Side-chain changes in a minibinder against ribosomal protein uL6

A phenylalanine on one of the target's helices marks the binding site, which also takes in a neighbouring strand and two tyrosine-bearing loops. The target is large ribosomal subunit protein uL6 from Nitrosomonas sp., and the binder is a helical protein of 64 residues. All structures and binding effects here are computed rather than measured, and they may be mistaken.

Target sequence: MTRVSGNVVPIPDKVNVNLTESEIEIKGPNGKVIYPLNKNVTLKSENSQILILNKDESKQTKAVSGTYRSLLSNMIHGVTVGYEKKLIVVGVGYKVSVNANVLNMNIGYSHPINYKAPEGISIISSTPTEILIRGVDKQKVGQTAADIRAFRKPEPYKGKGIRYENEIIVLKETKKK

Starting binder sequence: NEEEEEELEEIDEELEEMMKEVPGMIDAVQKYPQSSETLRILLALIAIYGKLEEMRYEVQALLQ

This is the structural model for those sequences.
Amino acid sequence: MTRVSGNVVPIPDKVNVNLTESEIEIKGPNGKVIYPLNKNVTLKSENSQILILNKDESKQTKAVSGTYRSLLSNMIHGVTVGYEKKLIVVGVGYKVSVNANVLNMNIGYSHPINYKAPEGISIISSTPTEILIRGVDKQKVGQTAADIRAFRKPEPYKGKGIRYENEIIVLKETKKK
Amino acid sequence: NEEEEEELEEIDEELEEMMKEVPGMIDAVQKYPQSSETLRILLALIAIYGKLEEMRYEVQALLQ
């Protein structure tokens, strides 16, 4: 058995990996993620490791192999630890709440905006101005956070809106100097 | 000048009228069950509304 150094992804004790010809399933304490396989790359699960075997030495195949290594590492992290994003709601009168995984947002429109979390995503609001988004799928968590932020992007004069917790908002100056 | 100021005031009034229509569209879309299609429409309407808000702010700043 020949391993390719750097193309190995360790499988933690609590993670199960199921390989078929067309997909890989990674299952852990927080759930499971399934991803389709590229025919230029072969995966094998041996000795508590996922081996990424290139079919050739082309630049394209090496790029795809590197992508799979990162993807598999993200999938394992998601099913063991999980991914999360935190959003901050800024503005007088703006508030949010969550009931049955439906986010209700009072953010300056004529009626509240209701957003139902996608499957595999949990939304938590510990205060009326904070939104925590959790899930096993890194891309899905990021996309959900982006969609929620898009309901009221920070405006450039007072910074009112929904922003990422670490987002820097550059404000425009008014003519009232 | 008075002609430029009058044109800007007319533009602001047109922007205001457009902004009055968008919230009703948002409310109408929200009456349907959420799907990938309705969410995309809803986010597009919100993006339009945000752009109109920005344009009105800039026009009003030029009138002062």

The binder's first helix lies along target residues Y109 to N114, and its second helix runs past target F151 towards Y157. Each candidate is built on the best design so far, called the reference, and compared with it. All changes are to the binder.

1. With Q30D/E58L in the binder, predicted affinity falls sharply. Q30, in the first helix, hydrogen-bonds to the backbone of target P112 and N114 and rests against I113. E58, in the second helix, forms a salt bridge with target K172. Aspartate is shorter than glutamine and lacks its donor group, while leucine cannot pair with a charge. The candidate has no reliably modelled placement on the target, and the two effects cannot be separated. The starting design remains the reference.

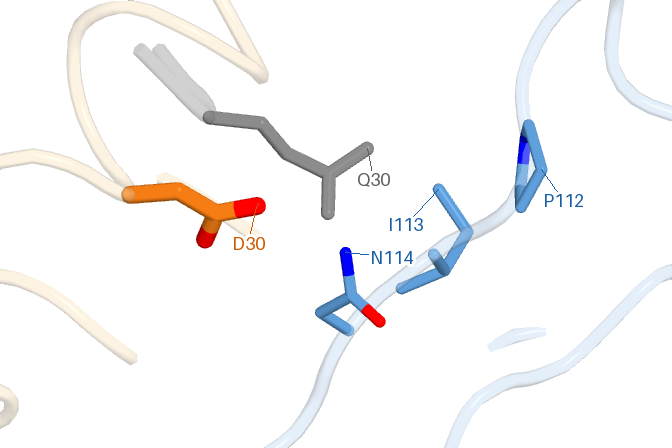
Q30D is shown near target P112, I113 and N114, with the old side chain in gray, the new one in orange and target residues in blue. Here and below, any dashes link polar atoms that lie close in one sampled model; the description keeps to bonds found in a majority of the models.

2. With P23S/D27P, the binder is expected to bind more tightly. In the first helix, P23 only grazes target S110, whereas S23 hydrogen-bonds to both its backbone and its side chain. P27 gives up the hydrogen bonds from D27 to target S110 and H111 but stays against the histidine. Binder I26 also gains contact with target I113, while the salt bridge from binder E54 to K172 disappears. The new polar anchor at position 23 may outweigh the losses, although neither change is tested alone. This candidate becomes the reference.

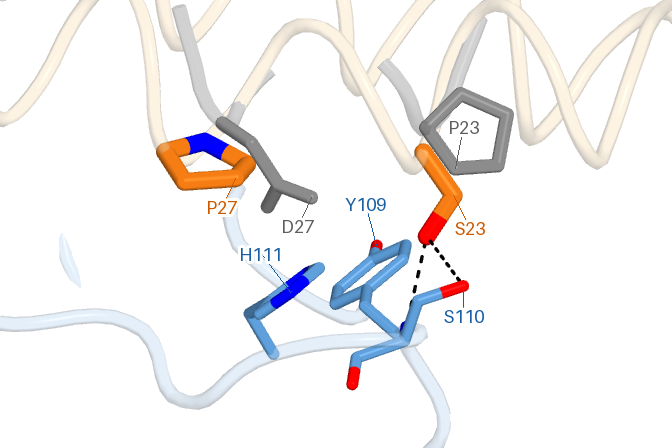
P23S and D27P are shown with target Y109, S110 and H111.

3. L39A is predicted to be strongly harmful to binding. L39, in the second helix, lies against the rings of target Y115 and F151. With alanine there, the complex can no longer be modelled with confidence. A methyl group is probably too small to fill this hydrophobic space, and the change is discarded.

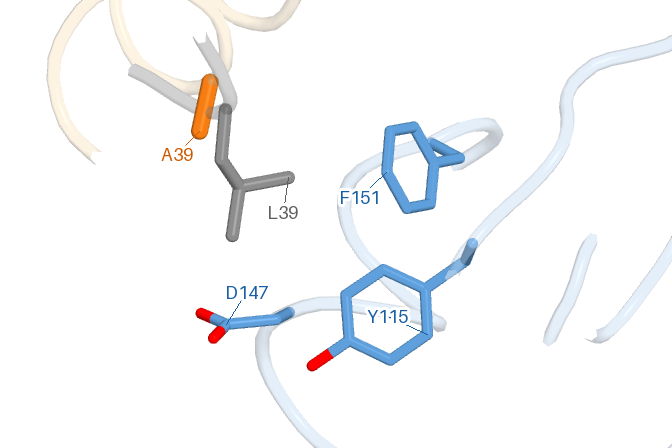
L39A is shown with target Y115, D147 and F151.

4. Q34A/L62I is strongly detrimental to modelled binding. Q34, in the loop between the binder's helices, touches target K116 and hydrogen-bonds to its backbone, and alanine does neither. Position 62, late in the second helix, makes no lasting contact as leucine or isoleucine. The lost hold on the target strand is therefore the likelier cause, and the reference stands.

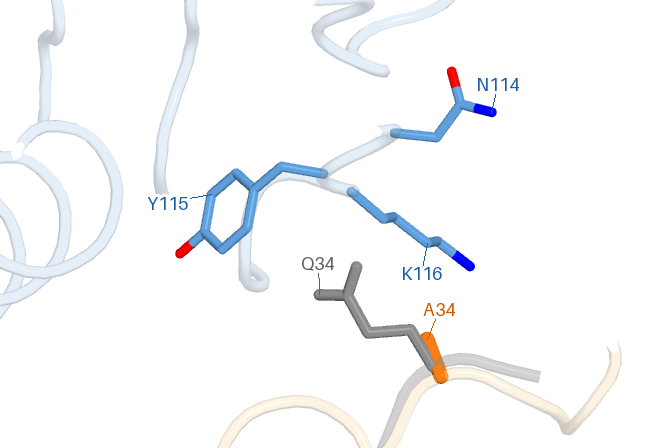
Q34A is shown with target N114, Y115 and K116.

5. Introducing Y49K/L62D lowers predicted affinity steeply. In the second helix, K49 still touches target Y109, as Y49 does, and D62 gains a salt bridge with target K175. However, binder S23 loses its hydrogen bonds to S110, and binder I26 leaves Y109. A flexible lysine may support this target loop less well than an aromatic ring, though D62 could also contribute. Neither change is kept.

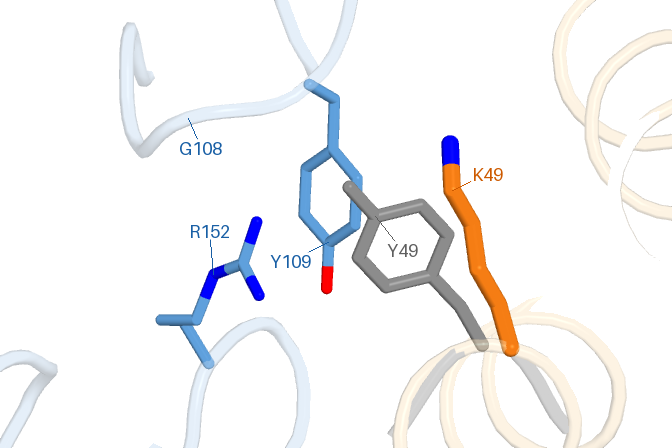
Y49K is shown with target G108, Y109 and R152.

6. With S23D, the binder is expected to bind more tightly. Aspartate retains the hydrogen bonds to the backbone and side chain of target S110 and fits more closely against that residue. Its carboxylate is a strong acceptor, which plausibly suits the donors of this loop. The gain comes despite lost contacts elsewhere, including that of binder L39 with target F151. D23 is carried into the new reference.

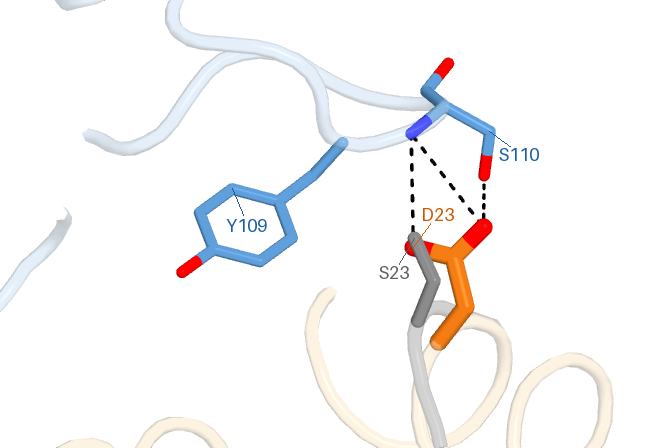
S23D is shown with target Y109 and S110.

7. I26L/P27R is predicted to be inconsequential for binding. In the first helix, L26 meets target Y109 as isoleucine does. R27 keeps the contact with target H111 and adds a hydrogen bond to S110, while binder Q30 gains one to H111. These extra bonds bring no clear net benefit, and the reference is retained.

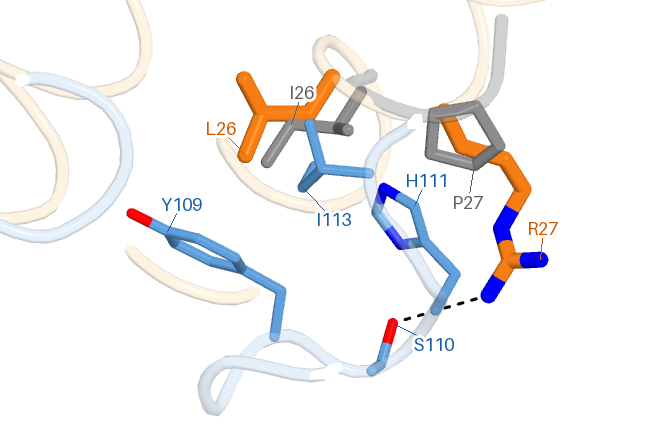
I26L and P27R are shown with target Y109, S110, H111 and I113.

8. For modelled binding, D23M is detrimental. Methionine lies against target Y109 and S110 but cannot reproduce the hydrogen bonds that aspartate makes to S110. This single change suggests that polar pairing is worth more here than added hydrophobic surface. D23 stays.

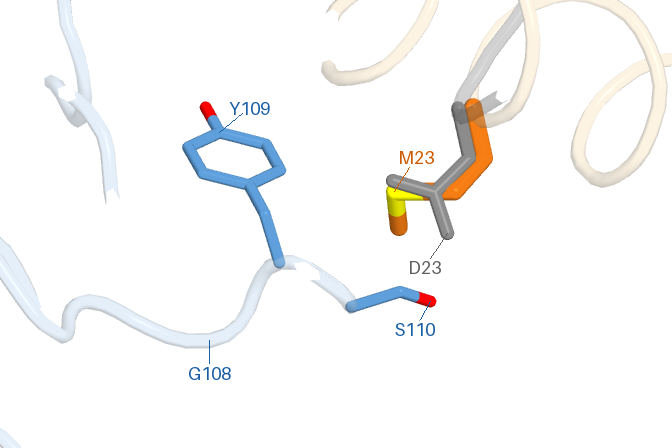
D23M is shown with target G108, Y109 and S110.

9. When I26A/Q30R is introduced, predicted affinity drops sharply. A26 no longer reaches target Y109 and only brushes H111. R30 hydrogen-bonds to target H111 and the P112 backbone, but loses the glutamine's contact with I113 and its bond to the N114 backbone. The first helix thus gives up both a hydrophobic contact and a link to the strand, and either loss could account for the result. The candidate is set aside.

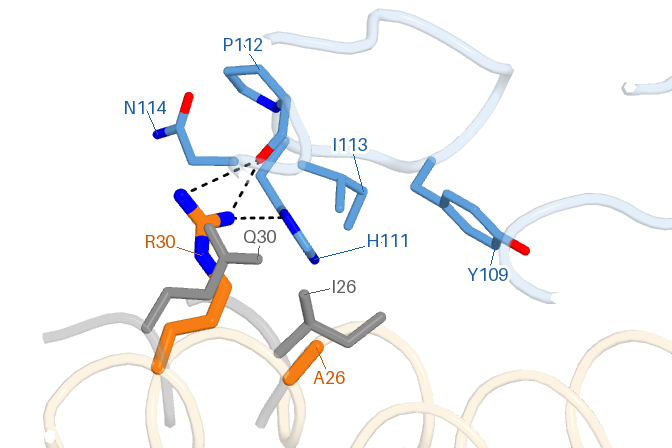
I26A and Q30R are shown with target Y109, H111, P112, I113 and N114.

10. With P27K/I46A, tighter binding is expected. K27 lies against target H111, as proline does, and is generally better suited to a helix. In the second helix, I46 touches target Y109 and F151, whereas A46 touches only F151. Binder Q30 gains a hydrogen bond to H111, L39 regains F151, and Y49 reaches R152. The smaller residue may let the helices settle closer to the target, but the credit cannot be divided between the changes. Both enter the new reference.

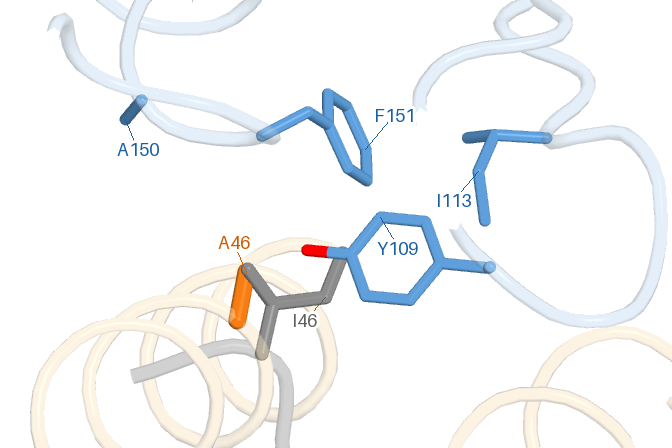
I46A is shown with target Y109, I113, A150 and F151.

11. E53W/L63F makes little difference to predicted binding. In the second helix, E53 forms a salt bridge with target R152, while W53 instead rests against E155 and Y157. Position 63 stays clear of the target with either residue. The new ring contacts may offset the lost charge pair, and the reference is unchanged.

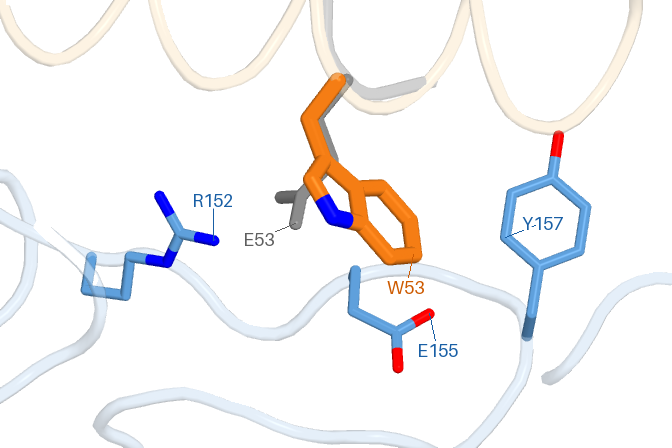
E53W is shown with target R152, E155 and Y157.

12. E5Q/L39I is neutral for modelled binding. Position 5, early in the first helix, has no persistent target contact before or after. I39 keeps the contact with target Y115 but loses F151. Compared with the alanine of candidate 3, this suggests that hydrophobic bulk matters more at position 39 than exact shape. The changes are not adopted.

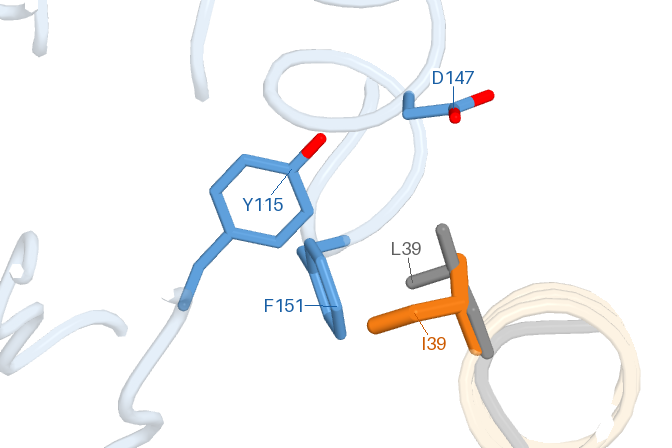
L39I is shown with target Y115, D147 and F151.

13. With L43F in place, predicted affinity holds. In the second helix, phenylalanine covers the same target residues as leucine: D147, A150 and F151. A few contacts lapse elsewhere, among them that of binder L39 with F151. The surface appears to accommodate a larger side chain without rewarding it, so L43 remains.

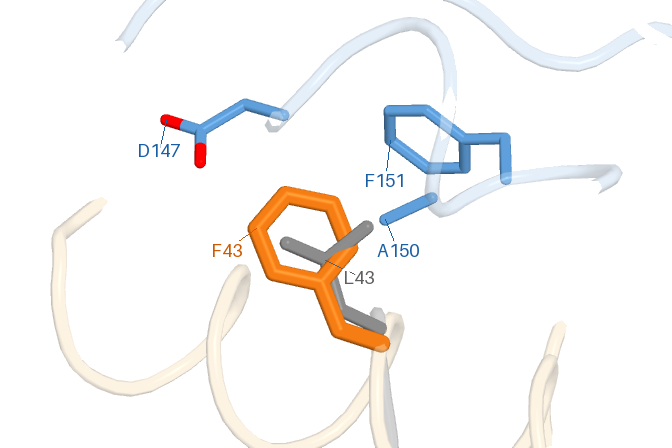
L43F is shown with target D147, A150 and F151.

14. With E58A/L62Q, the binder is expected to bind about as tightly. In the current reference, E58 lies against target Y157 and hydrogen-bonds to it, whereas A58 scarcely reaches it. Q62, like leucine, forms no stable contact. The interaction of E58 with Y157 seems dispensable, and the reference stands.

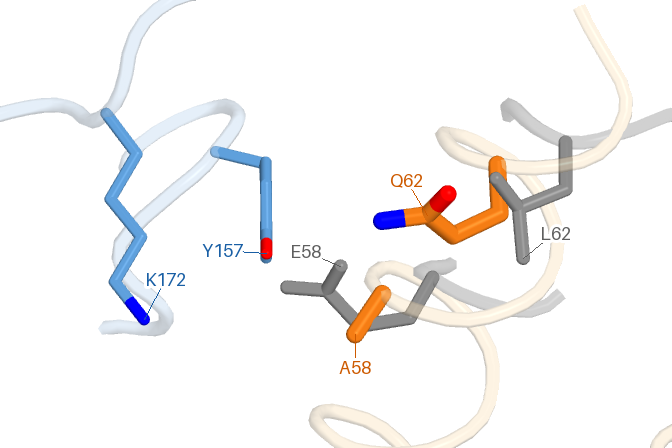
E58A and L62Q are shown with target Y157 and K172.

15. D23G/E58L is predicted to harm binding. D23 now hydrogen-bonds to both target S110 and H111, and glycine loses all these bonds. Binder Q30 also loses its bonds to H111 and P112. L58 makes only glancing contact with target Y157, much like the tolerated alanine of candidate 14, which points to position 23 as the probable cause. The candidate is rejected.

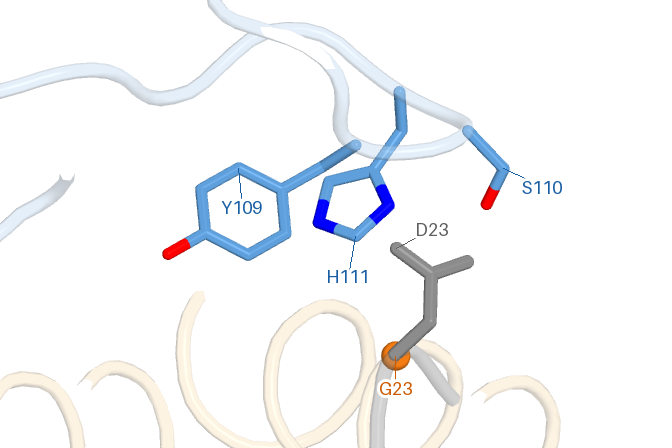
D23G is shown with target Y109, S110 and H111.

16. For modelled binding, L42I is neutral. Both isomers sit against target F151 from the second helix, and the contacts elsewhere shift only modestly. Either shape appears adequate beside the ring, and L42 is retained.

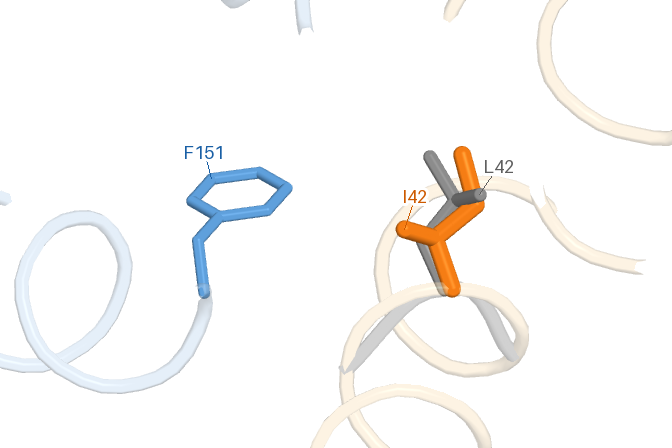
L42I is shown with target F151.

17. Introducing K27D/L43K leaves predicted affinity about level. D27 touches target H111 as lysine does, despite the opposite charge. K43 loses target F151 but remains against D147 and A150 and forms a salt bridge with D147. That charge pair may compensate for the lost hydrophobic contact. The reference is kept.

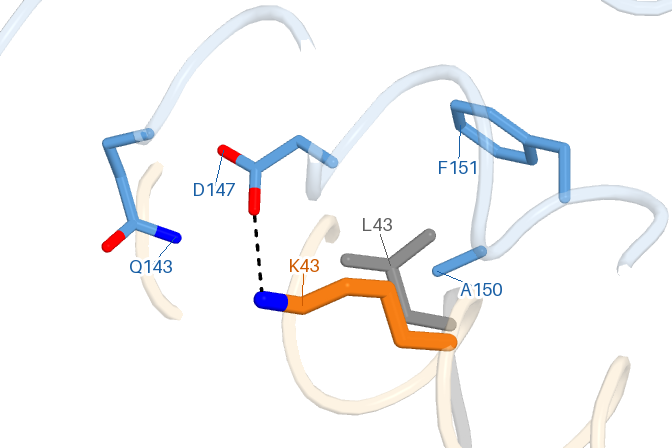
L43K is shown with target Q143, D147, A150 and F151.

18. With K27D/Y49F, binding is expected to be about as tight. D27 again lies against target H111, although binder D23, I26 and Q30 each lose an interaction with that residue. F49 preserves the tyrosine's contacts with target Y109 and R152, suggesting that the hydroxyl contributes little. Neither change is carried forward.

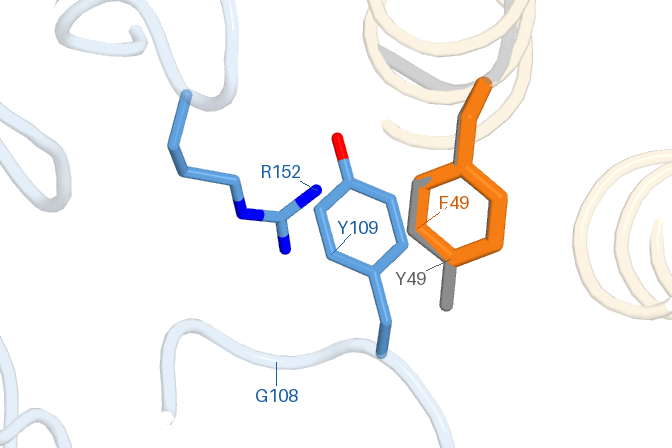
Y49F is shown with target G108, Y109 and R152.

The best design overall is candidate 10, which differs from the start by P23D/D27K/I46A. It is predicted to bind far better than the starting design, and its interface is modelled with confidence.

Final binder sequence: NEEEEEELEEIDEELEEMMKEVDGMIKAVQKYPQSSETLRILLALAAIYGKLEEMRYEVQALLQ

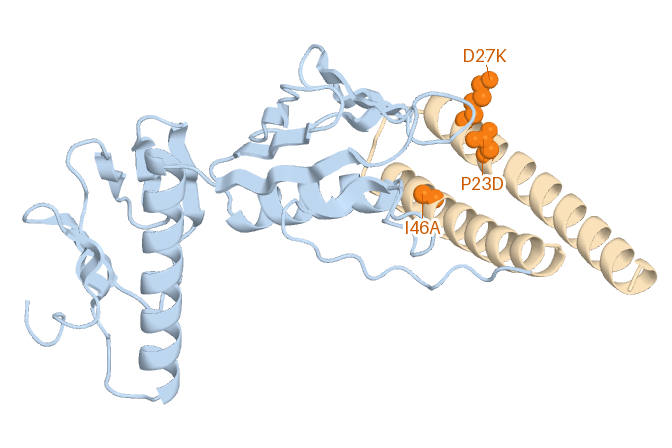
The whole final complex is shown with the target in pale blue, the binder in pale orange and the side chains that differ from the start as orange spheres.

Against this target, the predictions favor a binder that combines polar anchors along S110 to K116 with hydrophobic cover of Y109, Y115 and F151. Binder position 23 does best with a short hydrogen-bonding side chain facing target S110 and H111, aspartate more so than serine. Position 39 calls for a bulky aliphatic residue, leucine or isoleucine, against target Y115. The evidence from paired changes is less direct, but it supports glutamines at 30 and 34 to bond with the target backbone, isoleucine or leucine at 26, and an aromatic ring at 49 beside target Y109. Near target F151, leucine or isoleucine serves at 42, and alanine at 46 is favored together with K27.

Binder positions 27, 43, 53 and 58 accept quite different side chains in at least some combinations, and extra hydrogen bonds or salt bridges do not reliably improve predicted binding. The predictions argue against alanine at 39 and methionine at 23. With less certainty about the individual cause, they also argue against glycine at 23, alanine at 26 or 34, aspartate or arginine at 30, and lysine at 49.